Mutations in a minibinder for a DUF2147 domain-containing protein

The target was a DUF2147 domain-containing protein from Flavobacterium sp.

Target sequence: MEKINITLMVFCVSFLMQAQNKSISGIWWNQEKTSRVEVFEENNKIFGKIVWLADNKNKDGSTPRTDYNNPKPELQKNKLIGTRILKNLTWNADEAEWSKGEIYDPKSGKTYSCYAVIQKDGKLFIKGFVLGMTFIGKSTLWTRYQ

Starting binder sequence: QFMSAEEIMDQVEDILEARENGDDGDSVFGWSLDDDDADMSDDELRERARRSLAEMMERLRRRQ

Structure prediction before any mutation:
Amino acid sequence: MEKINITLMVFCVSFLMQAQNKSISGIWWNQEKTSRVEVFEENNKIFGKIVWLADNKNKDGSTPRTDYNNPKPELQKNKLIGTRILKNLTWNADEAEWSKGEIYDPKSGKTYSCYAVIQKDGKLFIKGFVLGMTFIGKSTLWTRYQ
Amino acid sequence: QFMSAEEIMDQVEDILEARENGDDGDSVFGWSLDDDDADMSDDELRERARRSLAEMMERLRRRQ
Repeated sequence: MEKINITLMVFCVSFLMQAQNKSISGIWWNQEKTSRVEVFEENNKIFGKIVWLADNKNKDGSTPRTDYNNPKPELQKNKLIGTRILKNLTWNADEAEWSKGEIYDPKSGKTYSCYAVIQKDGKLFIKGFVLGMTFIGKSTLWTRYQ
Repeated sequence: QFMSAEEIMDQVEDILEARENGDDGDSVFGWSLDDDDADMSDDELRERARRSLAEMMERLRRRQ
């Protein structure tokens, strides 16, 4: 009886996690609708990559827009479209959020810790924050792309 | 990844600067800082950040 209940509980937790990871997956508009980010699951973690930019030009007019401010010089020529800006988010059932992830801001070249929540209205709330200091951060609301 | 105390405080200052200036349209994210209970001044936020950093550094030292 108890052994069957433990096995069923592990299965249910895994199933619920997979349902949540499917619910966040898909293409999202950024807050200003100047980019679209594809969110997807890989190895039980959530990632996000840029799939569209309203302005796909560098400041010097060259195309395509590149990850010019990346702290690694060898990556500065990479196209910004296709860049993974969300990494390693993991579902936390206790807090009803994806947490322990990173968010990369190509404008500053900096990577922050992050968590994400799907709000009741279906928007995706994401907060990037300084490691160990959730009170020092900035947030954004993304909307699902049809 | 390891971050030095200087790098951590650089991130703090970058966040505070972004809160003042907002995004200028180059950002992929469309950052917003406008609707929290975080009415704390930048100086209060720096003070809290310095305390948090000191605690992190003390914990790292104790792992020796």

All structures and changes in binding described here were predicted by computation, and none was checked by experiment.

The binder mutations D14→F and S32→A were predicted to impair binding. D14, in the first helix, had formed a salt bridge with target K110, whereas phenylalanine only lay against target K110 and S108. A32 kept the strand's backbone pairing with target S139, so the lost charge pair was the likelier cause.

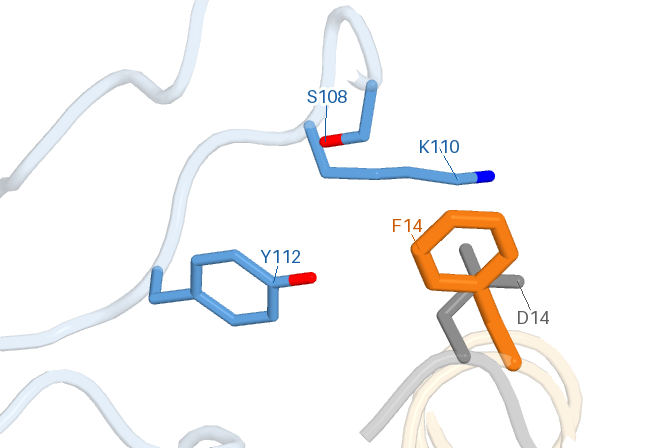
D14→F beside target S108, K110 and Y112, with the old side chain in gray, the new one in orange and target residues in blue. Dashes in these pictures mark polar contacts in a single prediction; the description keeps to bonds found in a majority of the models.

With F29→V and A49→M, predicted affinity was much lower, and the binder could not be placed reliably. The loop residue F29 had nestled among target I85, I103, Y104, D105, P106 and W142. Valine may have been too short for this largely hydrophobic site, or methionine too bulky where A49 had met target M133.

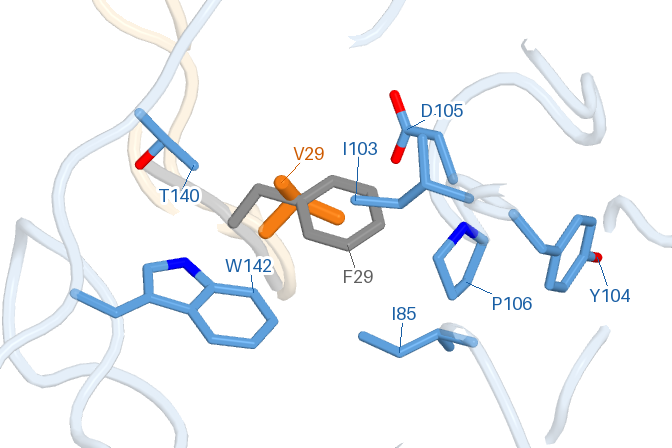
F29→V among target I85, I103, P106 and W142.

The mutant carrying L45→D and R48→K was expected to be a weaker binder. Both positions, in the second helix, still touched their target partners, I136 and F135 respectively. Aspartate, however, put a charge against a hydrophobic side chain, which probably carried a desolvation cost.

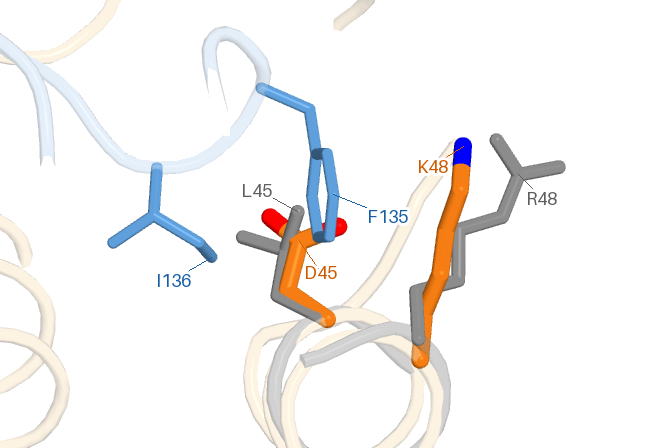
L45→D and R48→K next to target F135 and I136.

L45→P with L53→T was expected to hurt badly, and no dependable complex emerged. L45 had rested on target I136, while L53 had only grazed target M133. Proline lacks a backbone NH and may have disrupted the second helix.

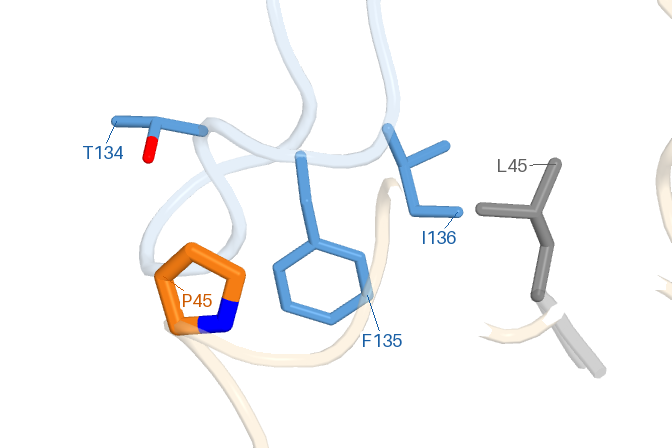
L45→P near target T134, F135 and I136, with the mutant overlaid on the earlier design's pose.

W31→D together with S32→D lowered predicted affinity. W31 had covered target I103, K138, S139 and T140 and hydrogen-bonded to target D105. Aspartate gave this up and sat near the like charge of target E32. Binder position 32 also lost its backbone pairing with target S139, so either mutation could have been responsible.

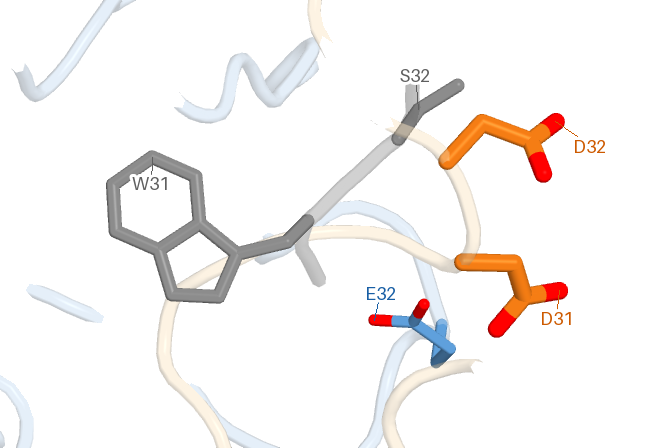
W31→D and S32→D with target E32, the old binder overlaid on the new pose.

The combination of S27→D and S52→A was predicted to bind more tightly. S27 had only brushed the target, but D27 made a salt bridge with target R65 and backbone hydrogen bonds with target N30 and T34. These plausibly outweighed its closeness to the acidic target D55. A52 touched target M133 and F135 as serine had. Both mutations were carried forward in what became the current lead.

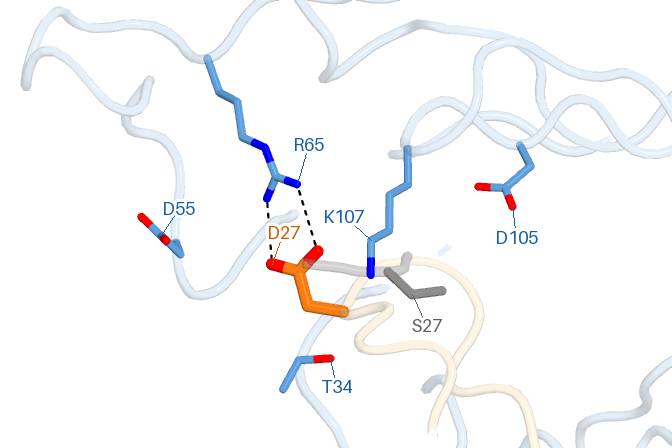
S27→D near target T34, D55 and R65.

D14→I and L16→Y were predicted to impair binding severely, leaving the binder's position uncertain. Isoleucine could not keep the salt bridge from D14 to target K110. L16 had hardly reached target I136, so the old contacts did not explain the size of the loss.

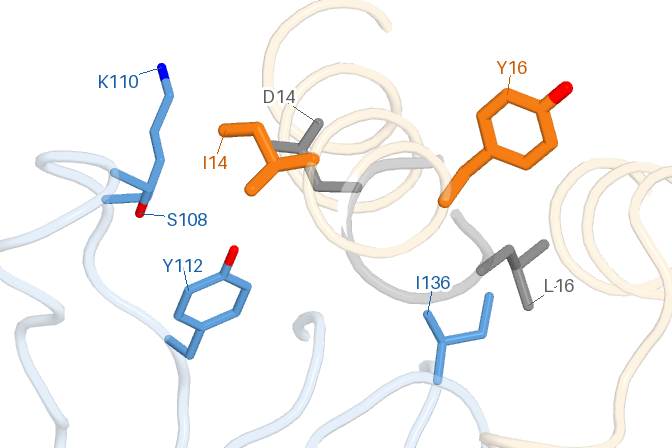
D14→I and L16→Y with target S108, K110, Y112 and I136.

Predicted affinity fell sharply with D27→R and R48→I, and the model found no convincing arrangement. Arginine reversed the charge that had paired with target R65, making repulsion a reasonable suspect. The replacement of R48, which had leaned on target F135, may also have contributed.

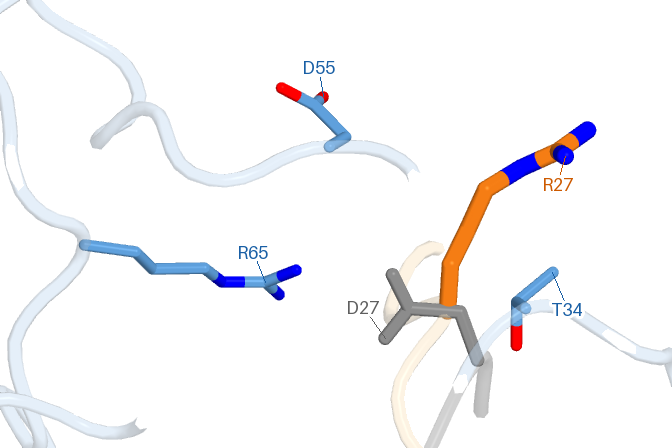
D27→R near target T34, D55 and R65.

A mutant with L45→F and L53→M was predicted to bind more weakly. F45 reached target F135 as well as I136, and M53 settled against target M133. Yet binder M56 lost target L131 and G132, suggesting that the new side chains shifted the helix and traded one contact for another.

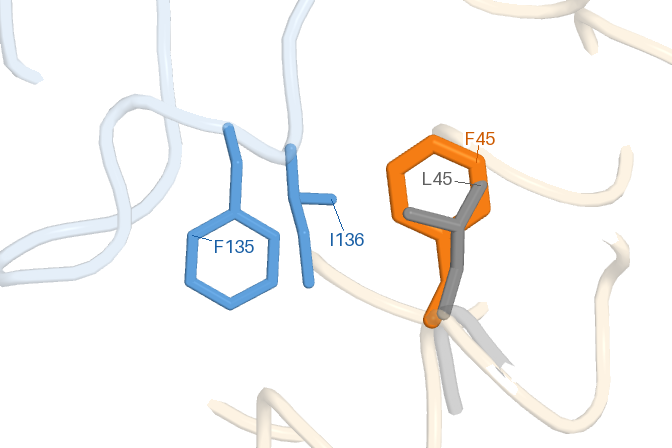
L45→F beside target F135 and I136.

D27→N paired with L45→V was expected to hurt. Asparagine, similar in size to aspartate but neutral, lost the salt bridge to target R65 and the backbone bonds to target N30 and T34, although binder D26 took over the pairing with R65. V45 still met target I136. This pointed toward the charge at position 27 without isolating it.

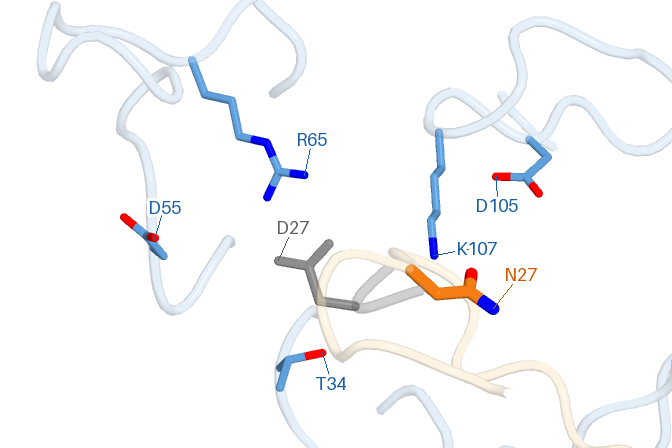
D27→N near target T34, D55 and R65.

Predicted affinity was higher with F29→L and D35→V. L29 kept the contacts with target I85 and I103 and the backbone bonds to target T140 and W142, so this site did not appear to need an aromatic ring. D35, in the binder's strand, had had no consistent partner, whereas valine met target I136 as binder V12 and L45 let go of it. Valine also suits strands, which may have helped. This mutant became the current lead.

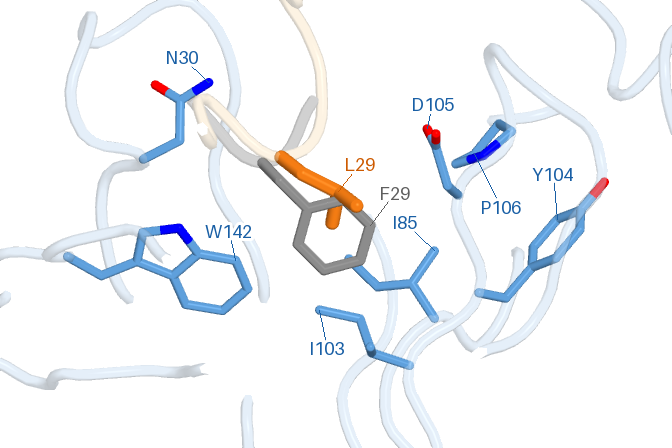
F29→L among target I85, I103, P106 and W142.

I8→L with G25→R left predicted affinity about the same. L8 gained a contact with target V130. R25 exchanged glycine's backbone bond to target K107 for a hydrogen bond to target Q31 and a salt bridge with target E32. Binder D34 and A52 lost contacts, perhaps cancelling the gains, and neither mutation was kept.

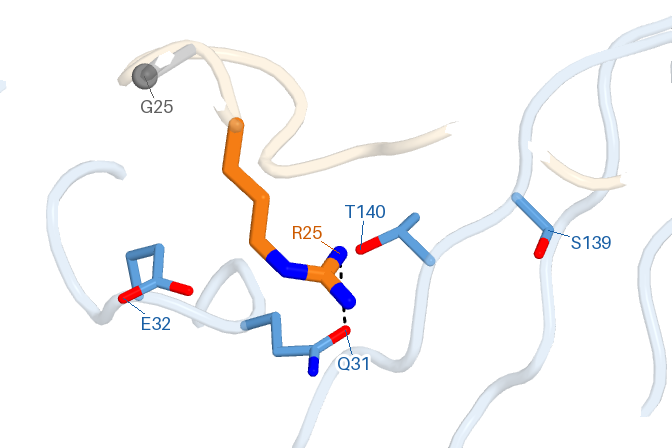
G25→R near target Q31 and E32.

W31→D, this time with M56→F, was expected to give a far weaker binder. Aspartate again abandoned the surface around target I103 and K138 and lay near target E32, though it made a backbone bond there. F56 did not hold the contact that methionine had made with target L131. Both losses probably mattered.

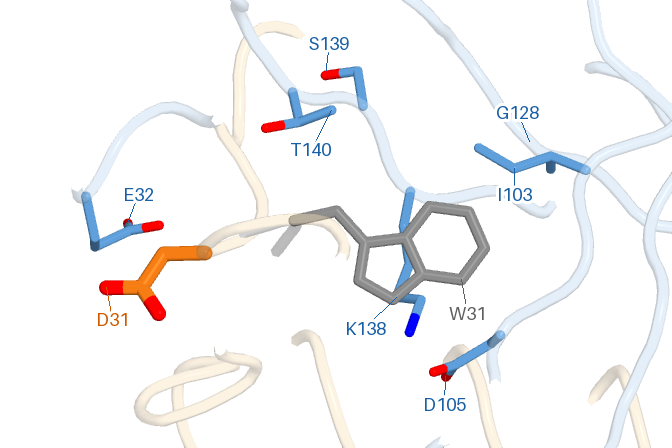
W31→D with target E32, I103, D105 and K138.

I15→V and D34→N were predicted to weaken binding. V15 retained contact with target Y112, I136 and G137. In the strand, D34 had formed a salt bridge with target K127 and hydrogen bonds with target K127, G137 and S139, but asparagine only skimmed S139. The loss of that network was the more likely explanation.

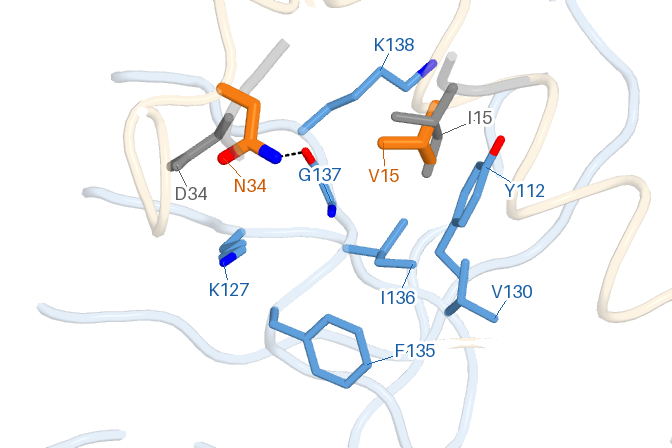
D34→N and I15→V with target Y112, K127, I136 and G137.

For W31→F with V35→D, predicted affinity was lower. F31 still covered target I103 and K138 through T140 but no longer reached target D105 or Y112. Restoring D35 removed that position's contact with target I136, and the neighboring binder D34 lost its hydrogen bonds. The reversal may therefore have mattered more than the smaller ring.

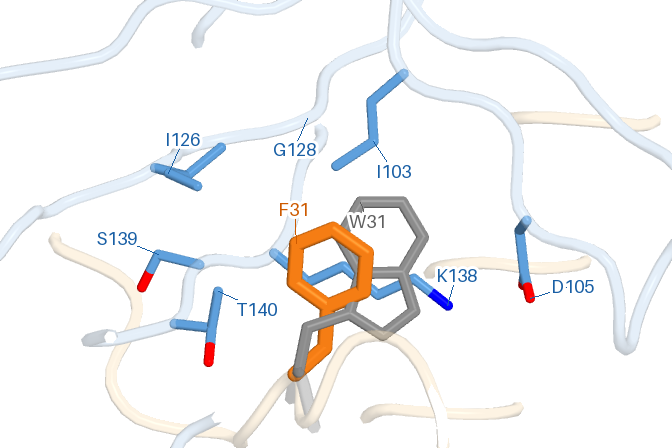
W31→F beside target I103, D105, K138 and T140.

W31→L and L33→V were predicted to improve binding. L31 kept all of tryptophan's packing partners except target Y112, while V33, like leucine, only grazed target G137 and K138. Binder L29 gained target P106 and W142, and binder V28 gained target L53, although each gave up another contact. The compact leucine may have let the loop seat better, or valine may have steadied the strand. Both mutations were kept.

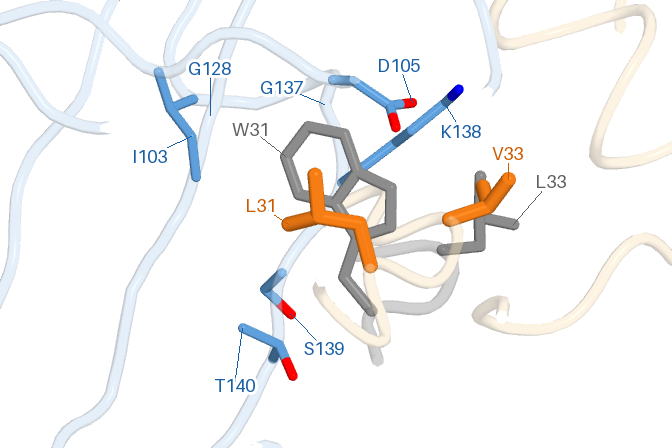
W31→L and L33→V with target I103, D105, G137, K138 and T140.

That mutant was the best design overall. It carried S27→D, F29→L, W31→L, L33→V, D35→V and S52→A, had a confidently modelled interface, and was predicted to bind much more tightly than the starting design.

Final binder sequence: QFMSAEEIMDQVEDILEARENGDDGDDVLGLSVDVDDADMSDDELRERARRALAEMMERLRRRQ

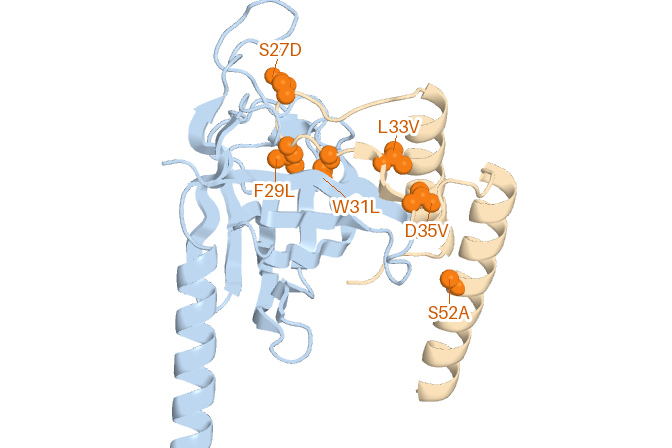
The final complex, with the target in pale blue, the binder in pale orange and side chains that differ from the start as orange spheres.

Because the mutations came in pairs, the preferences at single positions remained inferences. The predictions favored a binder loop with aspartate at 27 facing target R65, valine at 28 against target I50 and L53, and leucines at 29 and 31 on the target surface around I85, I103 and W142. They also favored a strand whose backbone paired with target S139, G137 and F135 through binder S32, D34 and D36, with both aspartates engaging target K127. Valines at 33 and 35 accompanied predicted gains, though neither was a main contact in the final model.

On the binder's helices, the favored designs kept Q11, V12 and I15 against target Y112, V130 and I136. They placed L45 and R48 on target F135, alanines at 49 and 52 on target M133, and M56 on target L131. The predictions argued against removing the negative charge at binder positions 27 or 34, and possibly 14, and against valine at 29, aspartate at 31, or replacing L45, particularly with proline.